# Fitting a nanobody to a bacterial glutaredoxin

The surface our nanobody covers lies on a glutaredoxin from Alphaproteobacteria, where several loops meet helices and a little strand. It is chemically mixed, with aromatic and aliphatic side chains set among acidic and basic ones.

Target sequence: MTDIKTAIKDLITTNDVVVYMRGTPNAPRCGFSATVVEIMKRVGAPYTAVNADENHDHWEALAEINDWPTMPQIFVKGEFIGGCDILREMYQSGELEQLLHDKGVTHTHGGHDHGHGGGCCGGH

Starting nanobody: EVQLVESGGGLVQAGGSLRLFCAASGFTVSTNAVAWLRQAPGKRREWVALIYGDEPEFYAKSVKDRFTISRDNAKNTVSLQMNSLKPEDTAIYFCAKLSSSKRRPTISWGQGTQVTVSS

Co-folded model of the target and the binder:
């Protein structure tokens, strides 16, 4: 029987960027997950998506591991970066692109967007 | 100042029910992630249930279909209905507010309410 925490560690360390989310990239089930998909598209970084709604064992284990139960959850080179709010702040400041650069992660766009509250979904 | 005050704990026989309440102040439960956690003696705290805006609720597998998280936006409270209680549900239950603003996930805790399920 494979330990779920071992399976998660393997996934997040063997893929450059892993995004646990509600739904899928083509059909996000919540505004926070949709926002993360959009941010990743804008920085041009490929990622592995895991649909947490269909992987409840991963969700429950991540809540314990990270002491944080909400989705989405983003990992870069095995490191938990945070959820939607943190990723958005990092994108807006340019720190997300810097992180990807510093960790050697492929990305094709380096600009942050000053679209404050341009969020069509969800408040702060 | 964010405050969370739990109530409704007590002693109950196995198979019984309890309803826990969390009175929140300093933030609105309707727009924030609010969770119930529990800590049994000698164990790590574990996440029990989460309510977050209009998103579907999260439940730990061990409590799914027995516990229901809900909120009353007018009273700014979150509740946990616990049915079919088992001795393994014995723990201090905590209400928590989760915040990820300003680049750090933070958790604000209540003081907890004891639930004891006797066999």
């Amino acid at each position: 029987m494979t330990d779920i925490k071992t399976a998660i560690k393997d996934l997040i360390t063997t893929n450059d960027v892993v995004v646990y989310m509600r739904g899928t990239p083509n059909a996000p089930r919540c505004g926070f997950s949709a926002t993360v998909v959009e941010i990743m598209k804008r920085v041009g970084a490929p990622y592995t998506a895991v649909n947490a709604d269909e992987n409840h064992d991963h969700w429950e284990a991540l809540a314990e591991i990270n002491d944080w139960p909400t989705m989405p959850q983003i990992f870069v080179k095995g490191e938990f970066i945070g959820g939607c709010d943190i990723l958005r702040e990092m994108y807006q400041s340019g720190e997300l692109e810097q992180l990807l650069h510093d960790k050697g992660v492929t990305h094709t766009h380096g600009g942050h967007d000053h679209g404050h509250g341009g969020g069509c979904c969800g408040g702060h | 100042e964010v405050q969370l005050v739990e109530s409704g704990g007590g002693l109950v026989q196995a198979g019984g029910s309890l309803r826990l309440f969390c009175a929140a102040s300093g933030f609105t439960v309707s727009t924030n992630a609010v969770a119930w956690l529990r800590q049994a003696p000698g164990k790590r705290r574990e996440w029990v249930a989460l309510i977050y805006g209009d998103e579907p609720e999260f439940y730990a597998k061990s409590v799914k279909d027995r516990f229901t998280i809900s909120r009353d936006n007018a009273k700014n409270t979150v509740s946990l209905q616990m049915n079919s209680l088992k001795p393994e549900d014995t723990a201090i239950y905590f209400c928590a507010k989760l915040s990820s603003s300003k680049r750090r996930p933070t958790i604000s805790w209540g003081q907890g309410t004891q639930v004891t399920v006797s066999s």

Nothing here is measured: the structures and the effects on binding are all computed. Numbering runs sequentially along each chain and follows no antibody scheme. Every replacement is in the binder, and each candidate is built on and compared with the parent, the best design so far. The first parent is the starting nanobody, which cannot be placed reliably on the target.

## p.Ile107Tyr

Carrying p.Ile107Tyr, the nanobody is predicted to bind more weakly than the parent. A branched aliphatic side chain in CDR3 becomes a larger ring with a hydroxyl. The bulk may be unwelcome, but neither molecule docks reliably enough to show why. Ile107 stays.

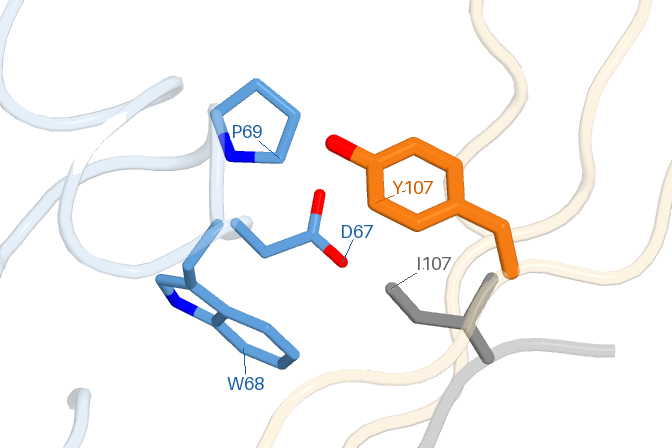
The p.Ile107Tyr site, with the old side chain in gray, the new one in orange, and target Asp67, Trp68 and Pro69 in blue. Only one of the repeated predictions is pictured each time, with dashes for its possible hydrogen bonds; the text goes by what most predictions agree on, which may be fewer bonds.

## p.Phe58Leu, p.Leu98Phe and p.Arg103Glu

A quick look at p.Phe58Leu, p.Leu98Phe and p.Arg103Glu: together they seem to hurt predicted binding. CDR2 loses a ring, while CDR3 gains one and has a positive charge reversed. With no trustworthy placement before or after, we cannot assign blame, and the parent stands.

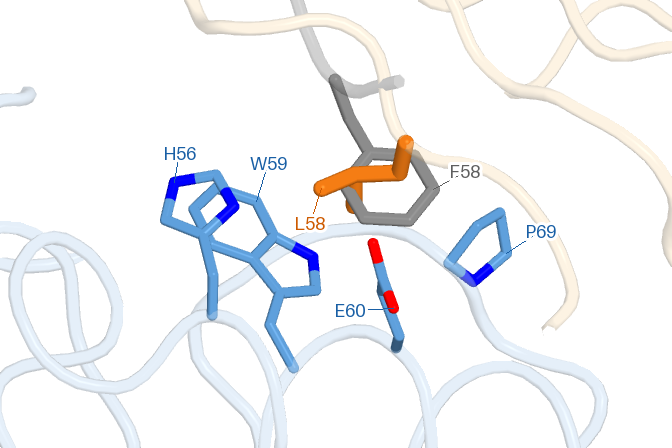
The p.Phe58Leu site with target His56, Trp59, Glu60 and Pro69.

## p.Leu98Trp, p.Lys102Arg and p.Arg103Lys

With p.Leu98Trp, p.Lys102Arg and p.Arg103Lys on the binder, computed affinity roughly matches the parent's. The lysine and arginine exchanges preserve the charge of CDR3, while tryptophan adds considerable bulk. The binding geometry remains uncertain, and none is kept.

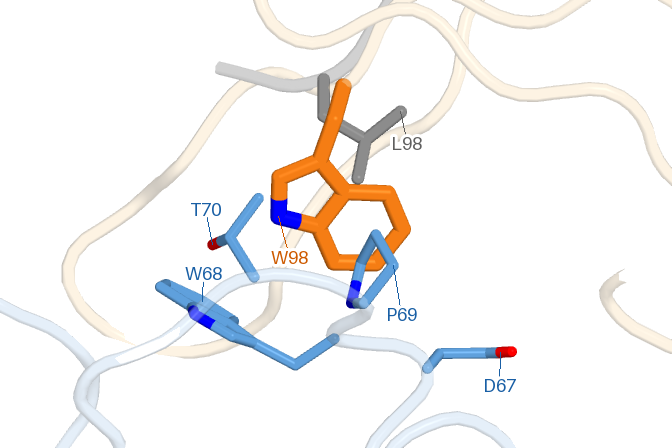
The p.Leu98Trp site with target Asp67, Trp68, Pro69 and Thr70.

## p.Ser99Asp, p.Lys102Asn and p.Thr106Ser

What p.Ser99Asp, p.Lys102Asn and p.Thr106Ser do, basically, is leave predicted binding as it was. This candidate can be placed on the target, but its new CDR3 residues are peripheral: Asp99 and Ser106 graze target Trp68, and Asn102 just reaches target Glu89. Such light contact plausibly adds little, and the parent is retained.

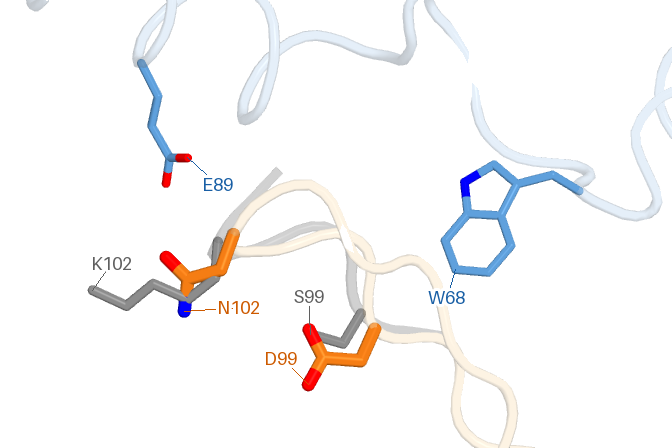
The p.Ser99Asp and p.Lys102Asn sites with target Trp68 and Glu89.

## p.Lys102Gly

Carrying p.Lys102Gly, the nanobody is expected to bind much as the parent does. Glycine removes a long, positive side chain and allows CDR3 more backbone conformations, but no dependable docking emerges. The replacement is set aside.

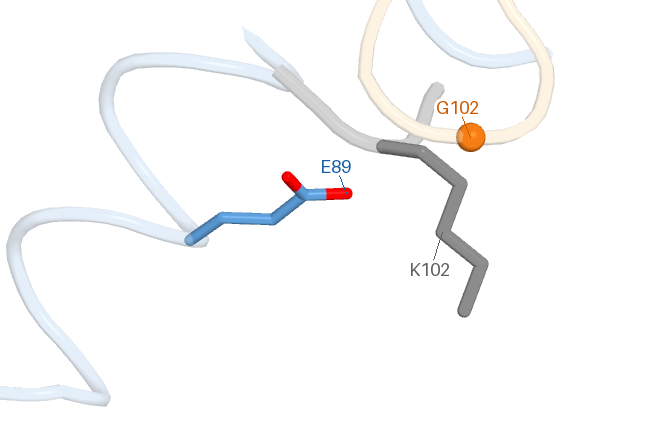
The p.Lys102Gly site with target Glu89.

## p.Thr106Arg

On a quick look, p.Thr106Arg seems neutral for predicted binding. A short, branched CDR3 residue becomes long and positive. The nanobody's position is still unresolved, so we can identify no partner for the charge. Thr106 stays.

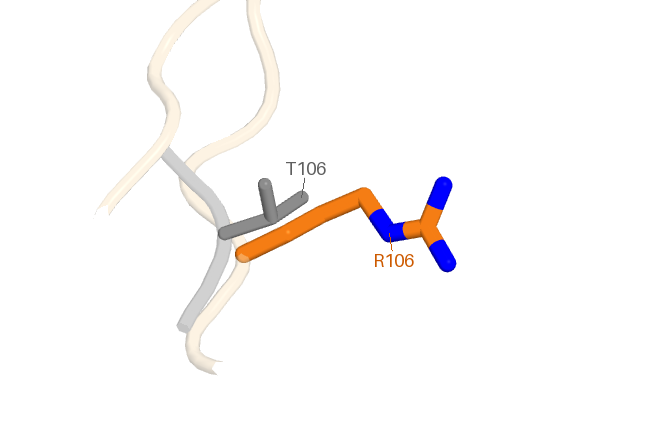
The p.Thr106Arg site, with no target residue close enough to draw.

## p.Pro56Thr

With p.Pro56Thr on the binder, computed affinity falls below the parent's. Proline restricts the backbone, so threonine may loosen CDR2. That inference rests on general chemistry, since neither complex is well defined. Pro56 stays.

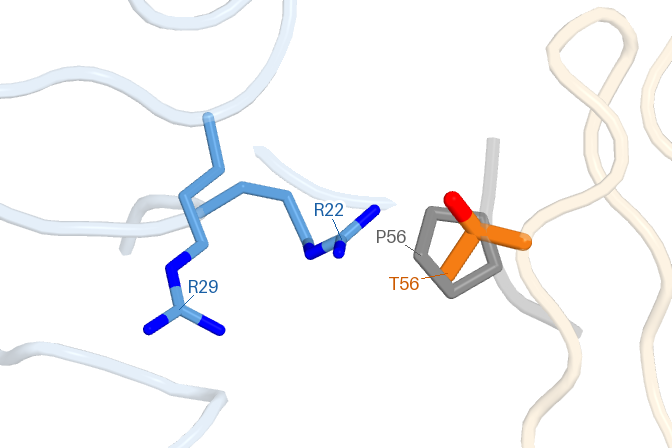
The p.Pro56Thr site with target Arg22 and Arg29.

## p.Thr31Asp, p.Arg103Gly and p.Pro105Ile

The net effect of p.Thr31Asp, p.Arg103Gly and p.Pro105Ile is to reduce predicted binding. CDR1 gains an acid, and CDR3 loses both a positive charge and a backbone restraint. There are no reliable contacts to explain the decline, and the candidate is dropped.

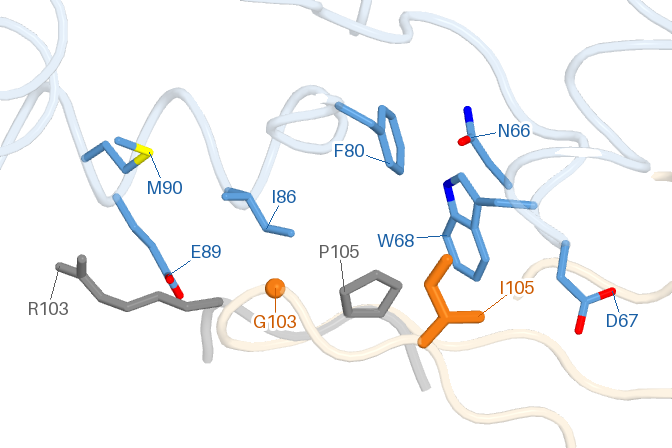
The p.Arg103Gly and p.Pro105Ile sites with target residues including Asp67, Trp68, Phe80, Ile86 and Glu89.

## p.Ala33Phe

Carrying p.Ala33Phe, the nanobody is predicted to bind more strongly than the parent. Where the alanine version has no settled placement, the new CDR1 ring lies against target Phe32 and Thr70.

This is a lone replacement, so the credit is clear. The likely reason is reach: a phenyl ring can bury nonpolar surface against another ring and a threonine, across a gap too wide for a methyl group. This candidate becomes the parent.

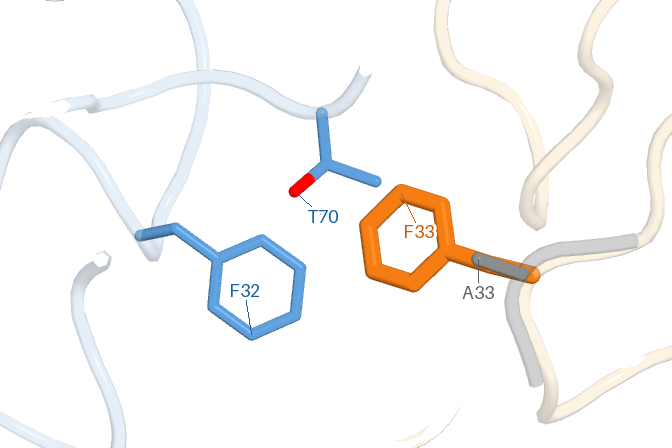
The p.Ala33Phe site with target Phe32 and Thr70.

## p.Ser99Asp

A quick check of p.Ser99Asp suggests no real change in predicted binding. Serine and aspartate alike only skim target Trp68, so the carboxylate apparently finds nothing useful to do. The parent keeps Ser99.

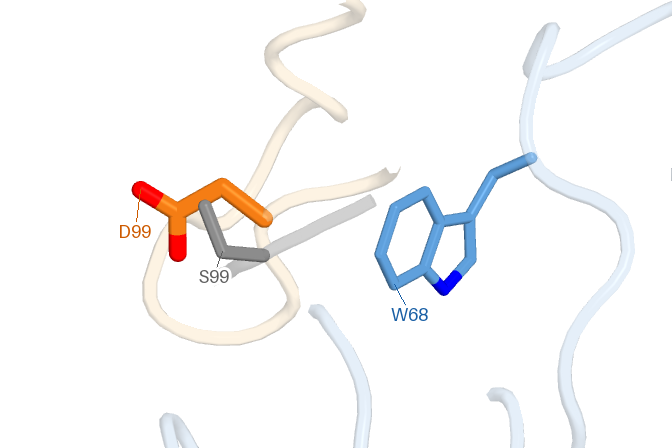
The p.Ser99Asp site with target Trp68.

## p.Thr106Ser

With p.Thr106Ser on the binder, computed affinity stays about level with the parent's. Either residue makes only glancing contact with target Trp68, which suggests that threonine's extra methyl matters little here. The parent is unchanged.

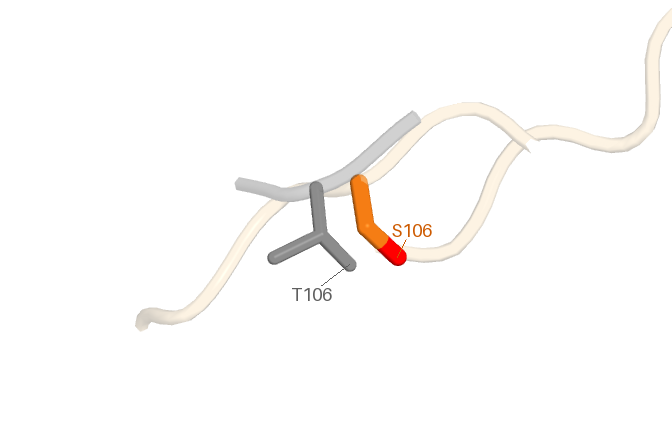
The p.Thr106Ser site, with no target residue within drawing range.

## p.Lys102Gly, p.Pro105Arg and p.Thr106Ser

What p.Lys102Gly, p.Pro105Arg and p.Thr106Ser do together is boost predicted binding greatly. The local contacts hardly explain it. Lys102 has no persistent partner, and Gly102 merely brushes target Trp68, Phe80 and Gly83. Pro105 rests on target Trp68, whereas Arg105 makes no lasting contact, and position 106 still just grazes that ring.

The nanobody as a whole, however, shifts. Binder Glu57 gains a salt bridge to target Arg22 and lies against target Trp59, while binder Leu98 settles onto target Thr70. In the framework, Arg44 leaves both a salt bridge with target Glu64 and the like charge of target Lys5, and binder Trp47 loses its hydrogen bond to the backbone of target Ala63.

Adding a glycine and removing a proline may let CDR3 rearrange and seat the binder better. The replacements at 102 and 106 are each neutral alone in earlier candidates, but p.Pro105Arg is not isolated, so the credit belongs to the set. All three enter the new parent.

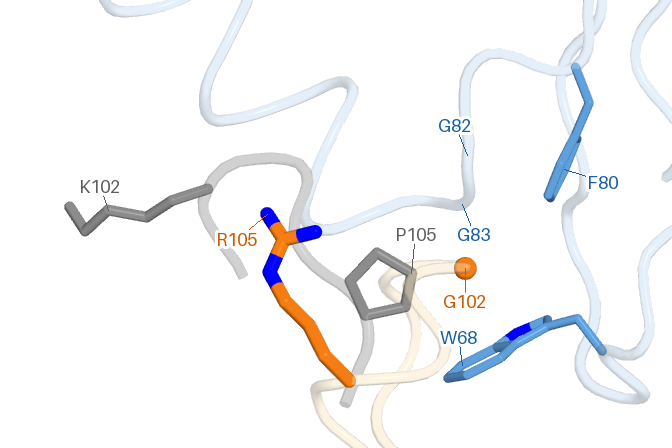
The p.Lys102Gly and p.Pro105Arg sites, with the old binder laid onto the new pose, beside target Trp68, Phe80, Gly82 and Gly83.

## p.Phe33Ile, p.Ser101Ile and p.Ser106Phe

Carrying p.Phe33Ile, p.Ser101Ile and p.Ser106Phe, the nanobody is predicted to bind far more weakly than the parent. Ile33 still meets target Thr70 but misses target Phe32. Ser101 has a backbone-to-backbone hydrogen bond with target Gly83 and leans on target Ile86, and Ile101 keeps neither. Phe106, for all its size, only skims target Trp68, as serine does.

The binder moves, undoing the contacts its Glu57 and Leu98 have just gained. A restored salt bridge from its Arg44 to target Glu64 and new CDR2 contacts with target Cys30 and Arg22 evidently do not compensate. Positions 33 and 101 are both plausible culprits, and the parent stands.

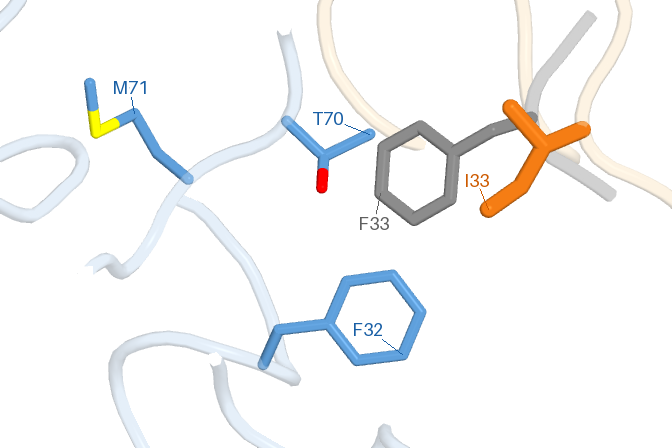
The p.Phe33Ile site with target Phe32, Thr70 and Met71.

## p.Tyr52Gly, p.Ser99Asp and p.Ile107Val

A quick look at p.Tyr52Gly, p.Ser99Asp and p.Ile107Val: together they seem to help predicted binding. Ser99 only brushes target Trp68, Thr70 and Asp85, whereas Asp99 hydrogen-bonds through its backbone to target Thr70. Val107 preserves isoleucine's nonpolar contact with target Trp68.

There are apparent costs. Binder Asp99 sits near the like charge of target Asp85, Gly52 in CDR2 gives up the tyrosine's contact with target Phe32, and binder Ser101 comes off target Ile86. Perhaps trimming bulk lets the loops settle more comfortably, but the contacts explain the gain only partly. Since p.Ser99Asp alone is neutral on an earlier parent, we cannot simply credit the aspartate. All three are carried forward.

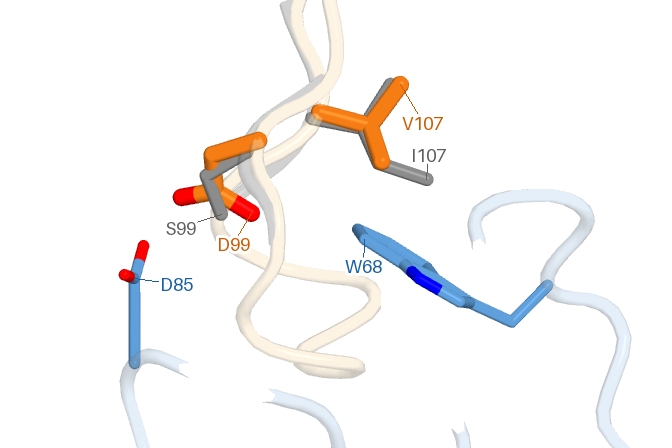
The p.Ser99Asp and p.Ile107Val sites with target Trp68 and Asp85.

## p.Ser100Gly

With p.Ser100Gly on the binder, computed affinity drops far below the parent's. Ser100 nestles against target Phe32, pairs its backbone with those of target Cys84 and Asp85, and hydrogen-bonds through its hydroxyl to the backbone of that cysteine. Gly100 retains only a faint touch on target Asp85.

The binder shifts too. Its Arg105 comes onto target Trp68, but its Glu57 no longer lies against target Arg22 and Trp59, and its Leu98 leaves target Thr70. Serine probably acts as an anchor, small enough to approach the target's main chain yet able to bond to it, while glycine lacks the hydroxyl and slackens the loop. Ser100 stays.

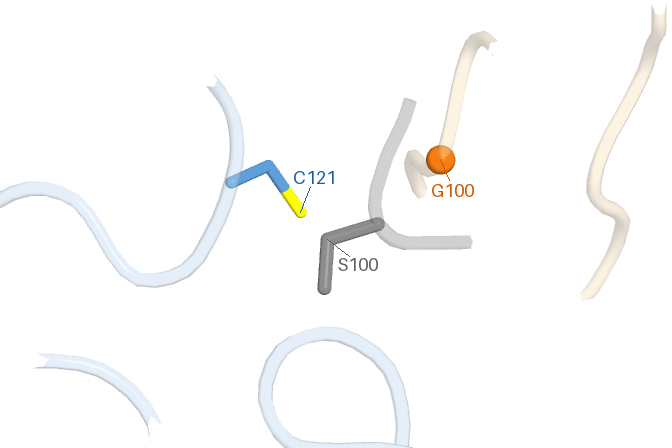
The p.Ser100Gly site, with the old binder laid onto the new pose and target Cys121 drawn.

## p.Leu98Ala, p.Ser101Phe and p.Gly102Ser

In essence, p.Leu98Ala, p.Ser101Phe and p.Gly102Ser reduce predicted binding severely. In the parent, Leu98 covers target Trp68, Pro69 and Thr70, Ser101 bonds to the backbone of target Gly83, and Gly102 lightly meets target Trp68, Phe80 and Gly83. The candidate can no longer be docked with any certainty. Alanine may leave a hydrophobic gap while the larger residues crowd the loop's approach, but we cannot separate these effects. None is kept.

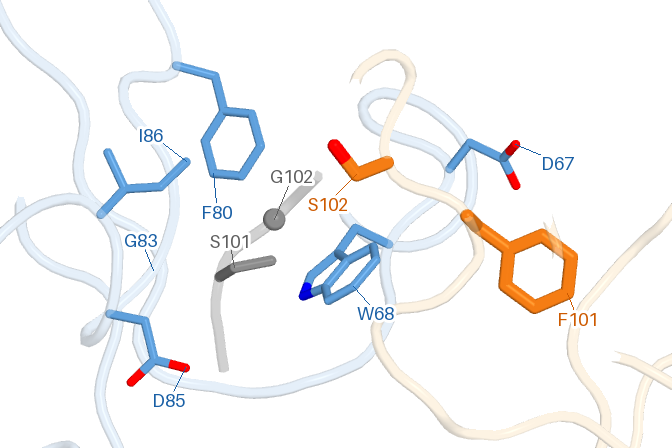
The p.Ser101Phe and p.Gly102Ser sites, with the candidate laid onto the parent's pose, beside target residues including Trp68, Phe80, Gly83 and Ile86.

## p.Glu57Leu, p.Arg103Gly and p.Val107Arg

Carrying p.Glu57Leu, p.Arg103Gly and p.Val107Arg, the nanobody is expected to be a much weaker binder than the parent. Leu57 still lies on target Trp59 but cannot replace glutamate's salt bridge to target Arg22. Arg103 rests on target Ile86 and pairs with target Glu89, whereas Gly103 just grazes target Trp68. Arg107 keeps the contact with that tryptophan and adds a salt bridge to target Asp67.

Other charges change partners. Binder Arg104 leaves target Asp67 for target Phe80, while binder Glu55 and Arg105 pair with target Arg22 and Glu89, respectively. Binder Ser100 also loses its side-chain bond to target Cys84. The new salt bridges apparently cannot make up for the disturbed fit, and the parent is retained.

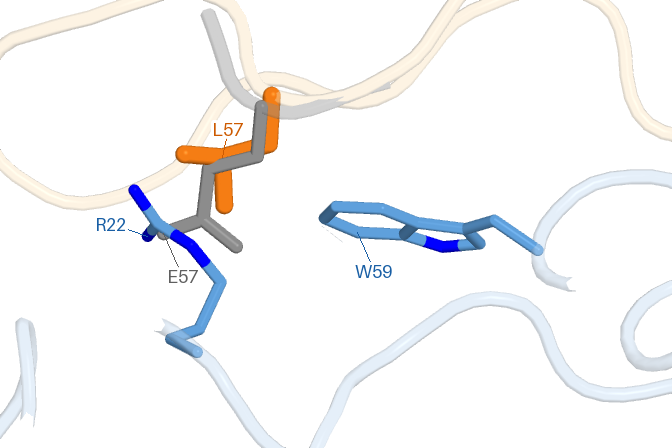
The p.Glu57Leu site with target Arg22 and Trp59.

## p.Thr28Asp, p.Phe33Tyr and p.Ser101Pro

On a quick look, p.Thr28Asp, p.Phe33Tyr and p.Ser101Pro seem to hurt predicted binding badly. Position 28 has no stable target contact either way, and Tyr33 meets target Phe32 and Thr70 as phenylalanine does. Pro101 now lies against those same residues, and serine's backbone bond to target Gly83 is gone.

Binder Leu98 and Asp99 both lose their hold on target Thr70, although Asp99 escapes the charge of target Asp85 and binder Ser100 gains a hydrogen bond to that residue. Proline, rigid and lacking an amide hydrogen, is the natural suspect, but the other replacements are not cleared. The candidate is dropped.

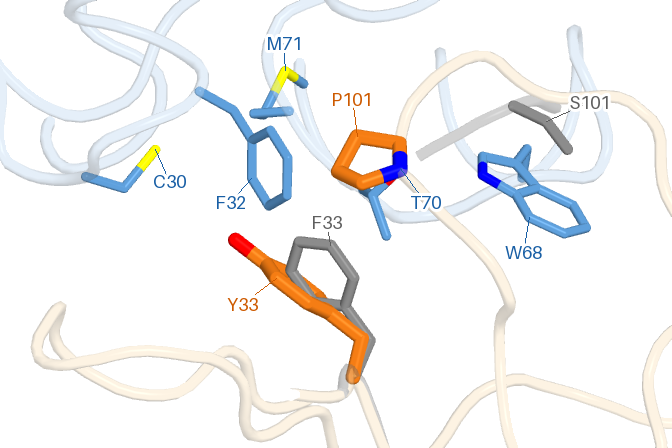
The p.Ser101Pro and p.Phe33Tyr sites, with the old binder laid onto the new pose, beside target Cys30, Phe32, Trp68, Thr70 and Met71.

## The resulting nanobody

The best design overall carries p.Ala33Phe, p.Tyr52Gly, p.Ser99Asp, p.Lys102Gly, p.Pro105Arg, p.Thr106Ser and p.Ile107Val. It is predicted to bind far better than the starting nanobody, and its interface is modelled with confidence.

Final sequence: EVQLVESGGGLVQAGGSLRLFCAASGFTVSTNFVAWLRQAPGKRREWVALIGGDEPEFYAKSVKDRFTISRDNAKNTVSLQMNSLKPEDTAIYFCAKLDSSGRRRSVSWGQGTQVTVSS

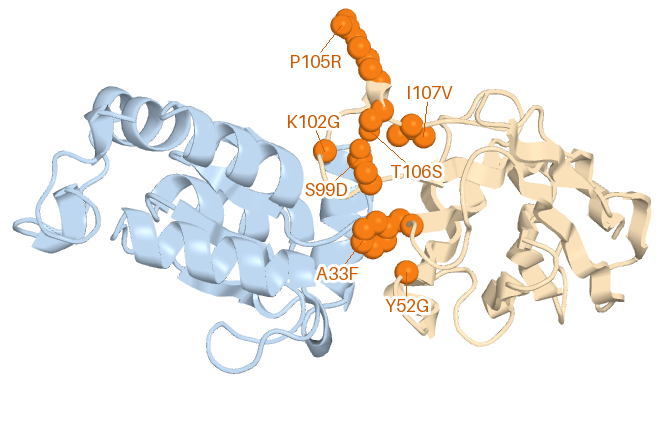
The whole final complex, with the target in pale blue, the binder in pale orange, and side chains that differ from the start as orange spheres.

## What this target wants from a binder

The predictions most clearly favor phenylalanine at binder position 33, against target Phe32 and Thr70, and serine at 100, bonded to the backbone of target Cys84 and Asp85. Each is supported by a single replacement. Combined replacements suggest keeping the next binder residues small as well, with Ser101 bonding to target Gly83 and glycine at 102.

Over the target's Trp68 to Thr70 loop, the models favor nonpolar cover from binder Leu98 and a modest aliphatic residue at 107. Binder Trp47 and Leu50 add to that cover, though neither is varied, and binder Phe58 lies on target Trp59 and Glu60.

Complementary charges complete the predicted interface. Binder Glu57 pairs with target Arg22 and binder Arg103 with target Glu89, and every candidate lacking a positive charge at 103 fares worse, always alongside other changes. Binder Glu55 and Arg104, both untested, pair with target Arg29 and Asp67, respectively.

The predictions argue against glycine at binder position 100 and, on the starting nanobody, threonine at 56 or tyrosine at 107. With less certainty, they disfavor bulk or proline at 101, alanine at 98, and giving up the established charge pairs for new ones that disturb the fit of CDR3 against the target's backbone.